# Side-chain swaps in a nanobody designed against a Thermobaculum deacetylase

An exposed leucine on one helix of the polysaccharide deacetylase from Thermobaculum terrenum marked the site studied here, a mix of nonpolar and charged residues on helices and loops. The binder was a 116-residue nanobody (VHH). The structures and effects on binding described below are plausible estimates from a computer model, and none was measured.

Target sequence: MHSYKWFIALPAGIIIAHALPAVSRLGMGGLLFPVIRRVDSSDSVVLTFDDGPDVYTVKILDVLSRYDTKAVFFVVGEQVERHPNLLREVVAAGHEIGIHGYRHVSHLLRAPLTTIEDVRRCKVIIEDTTGVSPRYIRPPYGVFSLASWVESVRQGWMRVLWSRWGKDWMPEATPLQIAQNIGTPEAGDIILLHDSDRYSYPGAPLRTIEAIPIILQHIADKGMHTTLLCDLV

Starting nanobody: QVQLQESGGGLVQAGGSLRLSCVASGRSIDELLMVWFRQAPGKERKFVAAIVRGDTKYAESVKGRFTISRDNAKNTVHLQMNSLKPEDTAVYYCHSLELGGDDEYWGKGTQVTVSS

A model of the two together, with the target as the first chain:
């Protein structure tokens, strides 16, 4: 019997438990619901992209290749359905793939069973498209529900958030501002960017594309390099 | 160096159709991420559609009405615009990002006017 099926039918304790991983991040509660915001490294950072694949992903792969850089792509199942060949290109270029849900909807706004089926469906379409089993999950908006958190444990997915972000979905963001929002990267940082505008301002990744070389230069200026999650965990 | 030349703009009644073309020179369109933008008078330039190889993207305001496509033999990207509305009135710009390089290019634009 799946223990999650009755979370919706139980009393008020279920509502509190449903949100507990999200609210517990506000202090020492991270010991109960651990997530990865940084990696343990003395000389590297992890570059990540959410919401793809999309048409912009092609140019992002080109830029990453020209700078001999690998990244982790947290993909939305609906986007994989629209652009399966682009996801195959991401894998063929040596990048890692993580789960970003089948739909880009907050896990707090969905019933536990629906959430579990959503993340499983995303895993399935990634595997069917690429033959690769994803090892990482990042929920939409970076917010786990209890159901998605527990499912990640059952599946053996590492729960990966971020320590720095470009805010590159904003309509006014210039490439320089995206890099400035990230600031000066430090060893162990996980950097969040986006390779799709499906859930943001149309055309936003065109600016992200221009920001990548600036961000990579800042990393190099600190004597650091980018690396994959598999190399650090 | 890439040069982009738009054509096919004009005056059309609401509900009508136009086909815009963007001819690229200096690089094959297989080496470009091609984008259409539009700019209404007094407004900011807005994304319309993009194509890279066979993958396409549309702004929600044009989805289902506009179709972006490629003609590799003529090194041309087309924007087929159907069911035109007065709010589609703008200068339409072709924009490209070079694959394998850092350069971006803009065309001079073509006027589309949709009368009510």
């Amino acid at each position: 019997m799946h223990s999650y099926k009755w979370f919706i039918a139980l009393p008020a304790g279920i509502i509190i438990a449903h949100a507990l991983p999200a609210v517990s991040r506000l202090g020492m509660g991270g010991l109960l619901f651990p997530v990865i915001r940084r990696v343990d490294s003395s000389d590297s950072v992890v570059l990540t992209f959410d919401d793809g694949p999309d048409v912009y992903t092609v140019k992002i792969l080109d830029v990453l290749s020209r700078y001999d850089t690998k990244a982790v792509f947290f993909v939305v199942g609906e986007q994989v359905e629209r652009h399966p060949n682009l996801l195959r290109e991401v894998v063929a270029a040596g990048h890692e793939i993580g789960i970003h849900g089948y739909r880009h909807v907050s896990h707090l706004l969905r019933a536990p069973l629906t959430t579990i089926e959503d993340v499983r469906r995303c895993k399935v379409i990634i595997e069917d498209t690429t033959g690769v089993s994803p090892r990482y999950i990042r929920p939409p908006y970076g917010v786990f529900s209890l159901a998605s958190w527990v499912e990640s444990v059952r599946q053996g997915w590492m729960r990966v958030l971020w320590s720095r972000w470009g805010k590159d979905w904003m309509p006014e963001a210039t490439p320089l501002q995206i890099a400035q929002n990230i600031g000066t990267p430090e060893a162990g940082d996980i950097i969040l960017l986006h390779d799709s505008d499906r859930y943001s301002y149309p055309g936003a990744p065109l600016r992200t594309i221009e920001a990548i070389p600036i961000i990579l230069q800042h990393i190099a200026d600190k004597g650091m390099h980018t690396t994959l999650l598999c190399d650090l965990v | 160096q890439v040069q982009l030349q738009e054509s096919g703009g004009g005056l059309v009644q609401a509900g009508g159709s136009l086909r815009l073309s963007c001819v690229a020179s200096g690089r094959s369109i297989d080496e470009l991420l091609m984008v259409w933008f539009r700019q209404a008078p007094g407004k900011e330039r807005k994304f319309v559609a993009a194509i890279v190889r066979g993958d396409t993207k549309y702004a929600e305001s044009v989805k289902g009405r506009f179709t972006i496509s490629r003609d590799n033999a003529k090194n041309t990207v087309h924007l087929q615009m159907n069911s035109l509305k007065p709010e589609d009135t703008a200068v339409y710009y072709c924009h490209s990002l070079e694959l394998g390089g850092d350069d971006e290019y803009w065309g001079k634009g073509t006027q589309v006017t949709v009368s009510s």

Numbering runs sequentially along each chain and follows no antibody scheme. In the starting model, the leucine, target L206, lay against binder V35, F37 and L97. Binder F47 rested on target Y56, P202 and G203. Each round compared one swap with the incumbent, the best design up to that point.

## CDR2 and the surface around target V55

Round 1 tested A50→Q in CDR2, where the alanine only grazed target V55. The predicted effect on affinity was strongly detrimental. The variant could not be placed reliably on the target, possibly because a long, polar glutamine did not fit where a methyl group had been.

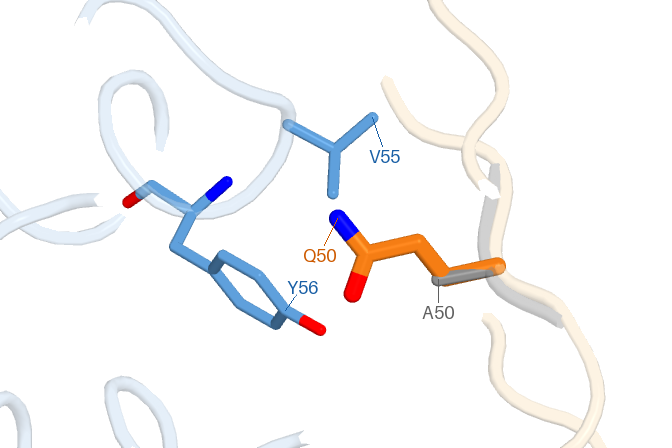
A50→Q overlaid on the incumbent's pose near target V55 and Y56, with the old side chain gray, the new one orange and target residues blue. In every panel, a dashed line is a polar contact in that particular model; the description keeps to bonds found in a majority of the models.

Round 2 made the swap D55→E. The binder's aspartate had hydrogen-bonded to target H83 and lain against both that histidine and L86. With glutamate, predicted affinity fell, and the binding mode became uncertain. The charge was unchanged, so the extra methylene may have carried the carboxylate out of position for H83.

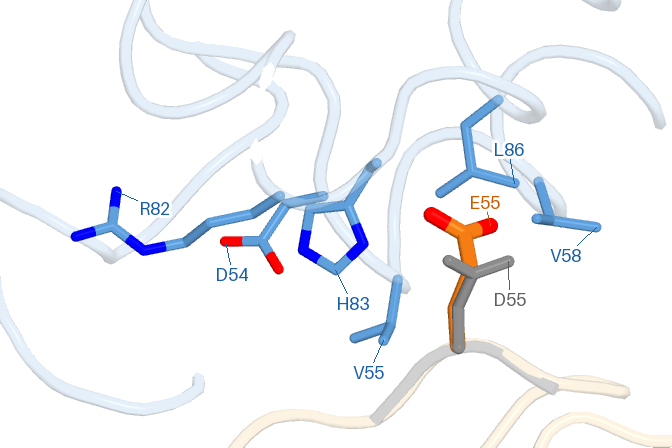
D55→E overlaid on the incumbent's pose among target D54, V55, V58, R82, H83 and L86.

Round 3 concerned V52→K, at a valine that nestled against target V55 and V58. The swap was predicted to hurt binding badly, and no dependable complex emerged. A long, charged side chain was probably a poor partner for these valines, which cannot compensate it for lost water.

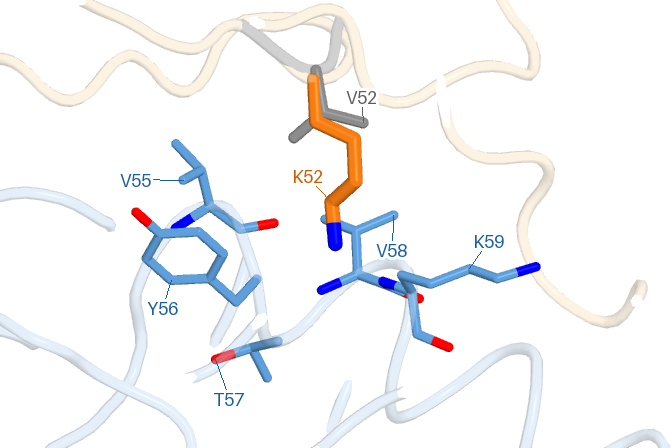
V52→K overlaid on the incumbent's pose beside target V55 through K59.

## The CDR loops along the target's helices

Round 4 introduced G101→D in CDR3, where the glycine's backbone hydrogen-bonded to target K59. Modelled engagement of the target persisted essentially unchanged, and the incumbent was kept. The aspartate found no stable partner. Binder E98 and G100 lost their backbone bonds to target K59 and D62, respectively, and binder L99 left target V58. Meanwhile, binder L33 settled against target Y56, and binder L97 against target E210. The gains and losses apparently offset each other.

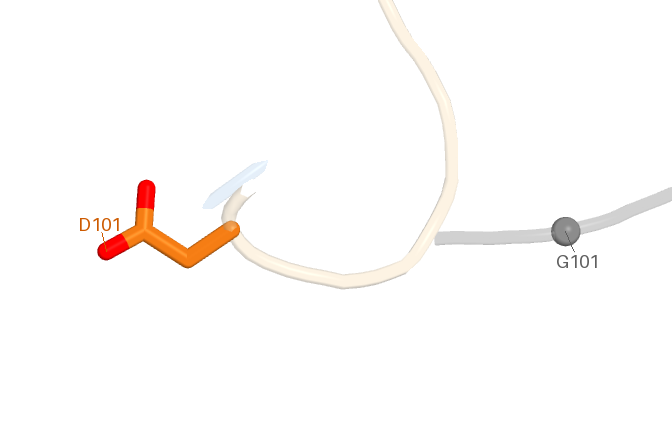
G101→D with the old binder overlaid on the new pose, where no target residue is close enough to be drawn.

Round 5 tested R53→N, replacing the CDR2 arginine that formed a salt bridge with target E89. The expected effect on affinity was severely detrimental, and the nanobody's position was left unresolved. Asparagine is short and neutral, so it presumably could not replace the ion pair.

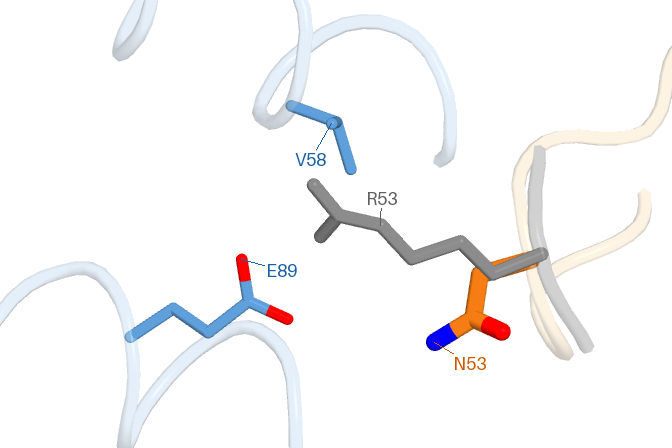
R53→N overlaid on the incumbent's pose near target V58 and E89.

Round 6 made the swap L33→Y in CDR1, where the leucine brushed target V55, K59 and L206. With tyrosine, computed affinity dropped, and no trustworthy arrangement was found. A rigid aromatic ring may have fitted this space less well than leucine did.

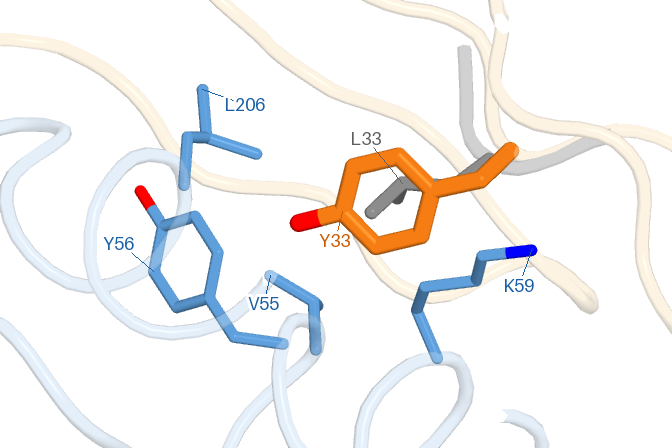
L33→Y among target V55, Y56, K59 and L206.

Round 7 examined V52→T, again at the valine resting on target V55 and V58. This swap was predicted to harm binding greatly, and it left the complex poorly defined. Threonine has nearly the shape of valine, with a hydroxyl in place of one methyl. The result therefore pointed to polarity as a liability here, even without added bulk.

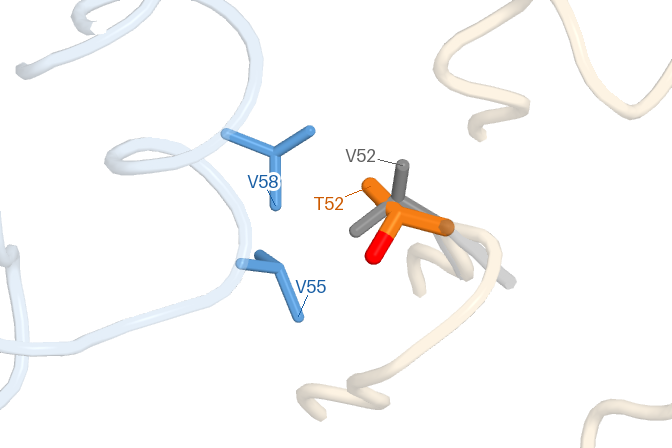
V52→T overlaid on the incumbent's pose beside target V55 and V58.

Round 8 introduced D102→N at the CDR3 aspartate that paired with target R66. Modelled engagement waned, and the variant had no well-supported placement. The amide kept the size of the side chain but removed its charge, suggesting that the salt bridge contributed.

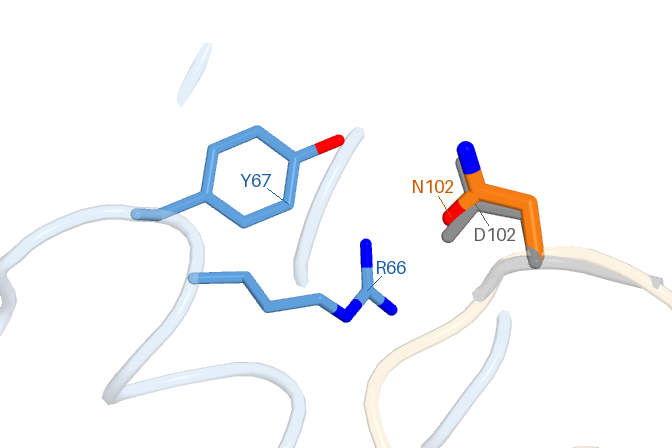
D102→N overlaid on the incumbent's pose near target R66 and Y67.

Round 9 tested L33→I, at the leucine in light contact with target V55, K59 and L206. The predicted effect was highly detrimental, with no credible binding mode. Such faint contacts did not explain so large a loss. Since tyrosine had also fared poorly, leucine's particular shape may have mattered, perhaps in supporting the nanobody's own loops.

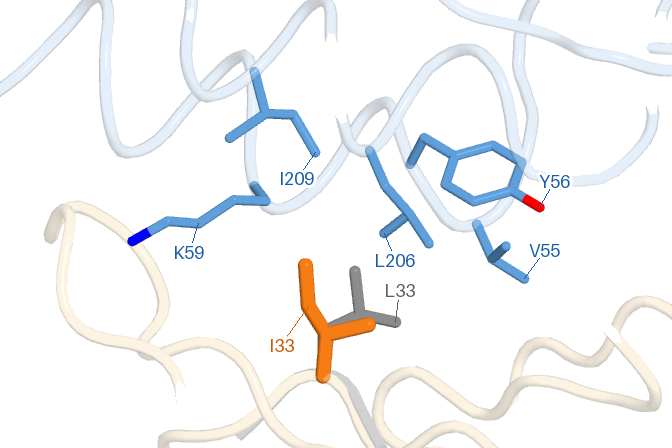
L33→I overlaid on the incumbent's pose among target V55, Y56, K59, L206 and I209.

## The CDR3 glycines and the CDR2 contacts

Round 10 made the swap G100→S, where the glycine's backbone hydrogen-bonded to target D62. With serine, predicted affinity rose sharply, and this variant became the incumbent. S100 itself only skimmed target D62, and the backbone bond to that residue passed to binder G101. This small shift hardly accounted for the gain. Serine allows fewer backbone conformations than glycine and may have steadied the loop in a shape suited to the helix.

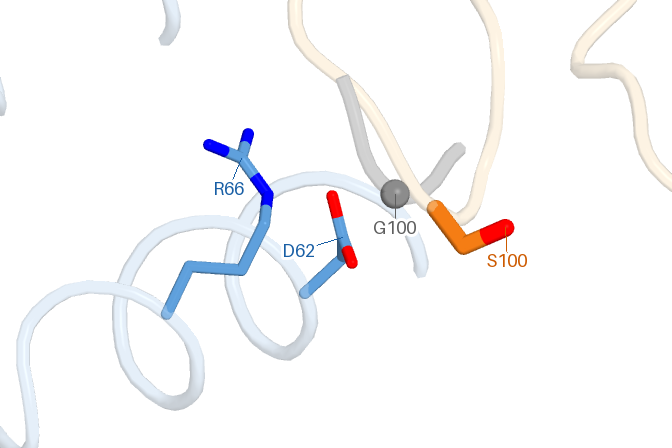
G100→S near target D62 and R66.

Round 11 concerned R53→Q, once more at the arginine paired with target E89. The swap was expected to damage binding heavily, and the model gave no reliable complex. Glutamine reaches farther than asparagine but is also neutral. Together, the swaps suggested a need for arginine's positive charge, its full length, or both.

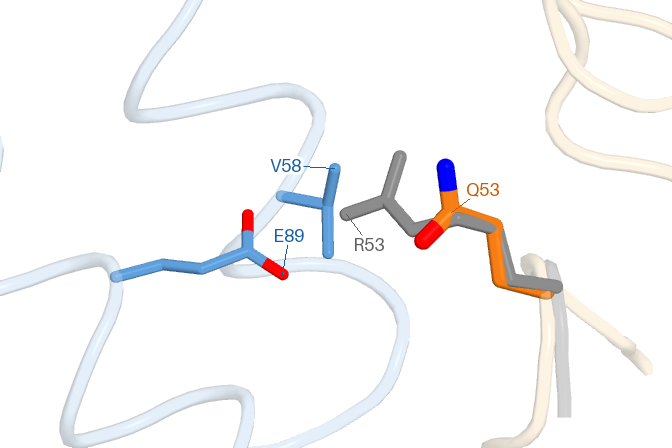
R53→Q overlaid on the incumbent's pose near target V58 and E89.

Round 12 introduced G101→S. In the incumbent, this glycine's backbone hydrogen-bonded to target K59, D62 and R66. Computed engagement intensified, and the swap was carried forward alongside G100→S. The serine kept the backbone bonds to K59 and R66 but not D62, while binder D102 gained a hydrogen bond to target Y67. Serine may have helped position its neighbour while preserving backbone contacts that aspartate, in the earlier loop, had not.

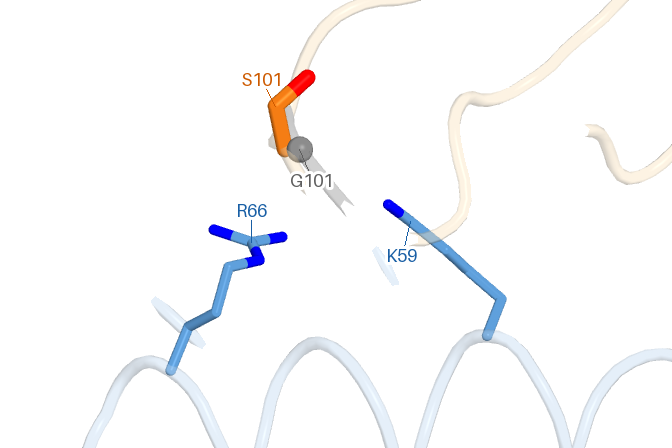
G101→S beside target K59 and R66.

Round 13 tested V52→D, at the valine lying on target V55 and V58. The predicted effect on affinity was markedly detrimental, and the nanobody's placement became doubtful. Positive, neutral polar and negative replacements had now all incurred large losses, consistent with a contact that needs a nonpolar side chain.

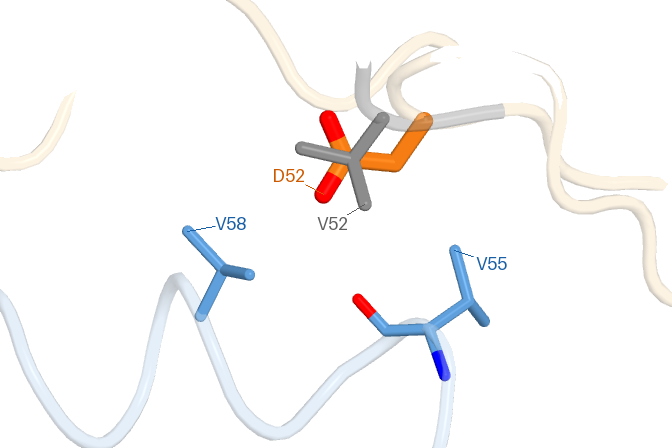
V52→D beside target V55 and V58.

Round 14 made the swap S101→T, at the serine whose backbone bonded to target K59 and R66. With threonine, expected affinity fell steeply, and no convincing complex remained. Glycine, aspartate and serine all lack threonine's branch at the beta carbon, which may have strained or crowded this part of the loop.

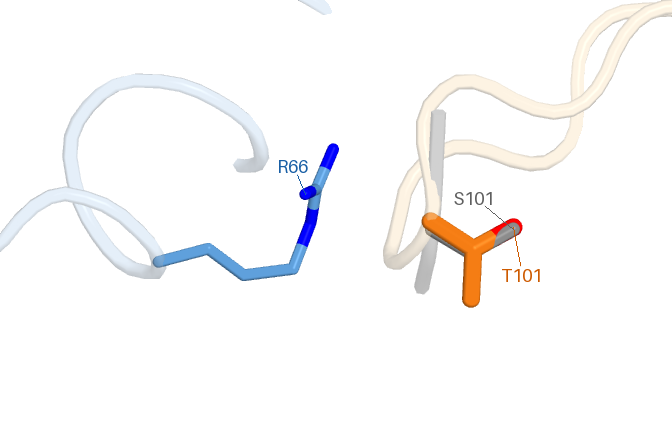
S101→T overlaid on the incumbent's pose near target R66.

## CDR2 and the target's polar loop residues

Round 15 examined D55→S, at the aspartate that bonded to target H83 and lay against H83 and L86. The swap was predicted to weaken binding. Serine lost the hydrogen bond and made only glancing contact with target V55, H83 and L86. Taken with the glutamate result, this suggested that the position favored a carboxylate at just the reach of aspartate.

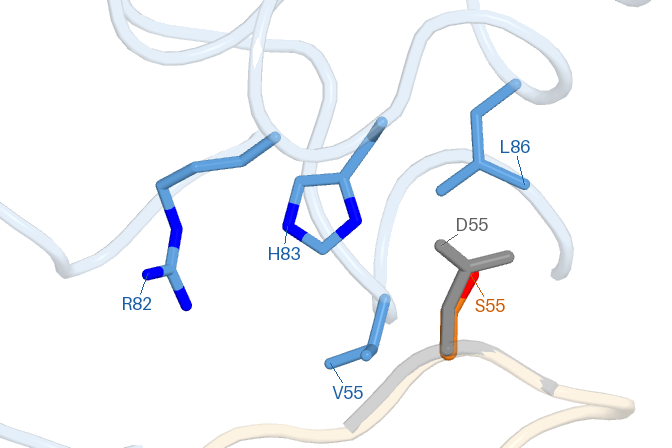
D55→S among target V55, R82, H83 and L86.

Round 16 introduced K57→N in CDR2, where the lysine formed salt bridges with target D54 and D197 and leaned on target V55. Modelled engagement strengthened, and the variant replaced the incumbent. Asparagine gave up the salt bridges but stayed against V55 and hydrogen-bonded to target Y56 and D197. A short amide may have made these bonds at a lower cost in lost water and flexibility than the lysine paid for its ion pairs.

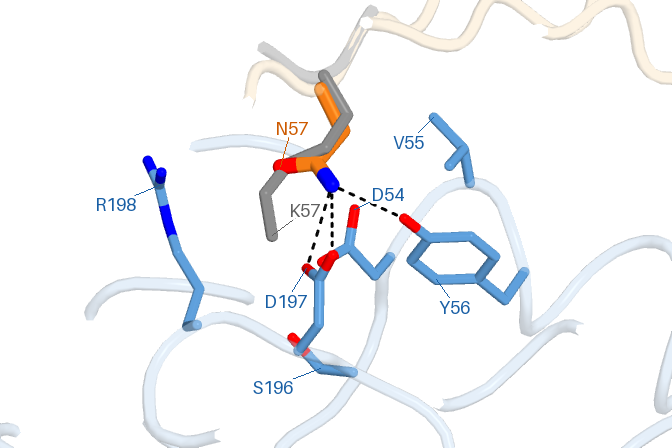
K57→N among target D54, V55, Y56, S196, D197 and R198.

## The assembled interface

The best design combined G100→S, G101→S and K57→N. It was predicted to bind far better than the starting nanobody, and its interface was modelled with confidence.

Final nanobody: QVQLQESGGGLVQAGGSLRLSCVASGRSIDELLMVWFRQAPGKERKFVAAIVRGDTNYAESVKGRFTISRDNAKNTVHLQMNSLKPEDTAVYYCHSLELSSDDEYWGKGTQVTVSS

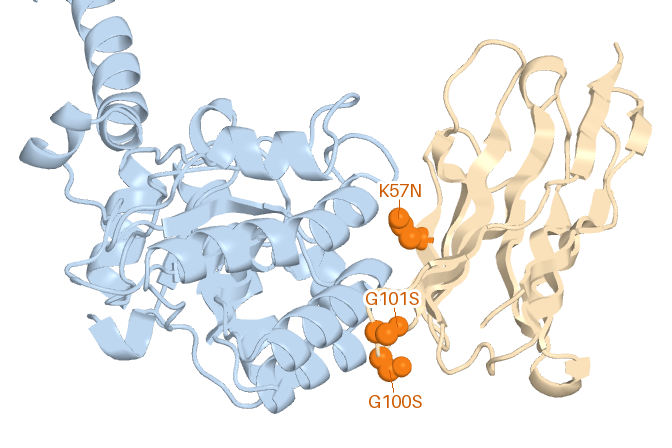
The whole final complex, with the target pale blue, the binder pale orange and the side chains that differ from the start as orange spheres.

The predictions favored nonpolar cover for the target's nonpolar residues, notably binder V52 on target V55 and V58. Binder V35, F37 and L97 on target L206, F47 on Y56 and L99 on V58 followed the same pattern, although they were never varied. Neither were binder K63 and E104, which stayed near like charges on target R198 and E210.

Among polar contacts, the models favored arginine at binder position 53 for target E89, aspartate at 55 for H83 and aspartate at 102 for R66 and Y67. At binder position 57, a neutral asparagine facing target Y56 and D197 was preferred to a salt-bridging lysine. Serines at binder positions 100 and 101 suited the helix bearing target K59, D62 and R66.

The predictions argued against polar or charged side chains at binder position 52, neutral amides at 53 and 102, and glutamate or serine at 55. They also favored keeping the small A50 and the lightly engaged L33, and avoiding beta-branched threonine at 101.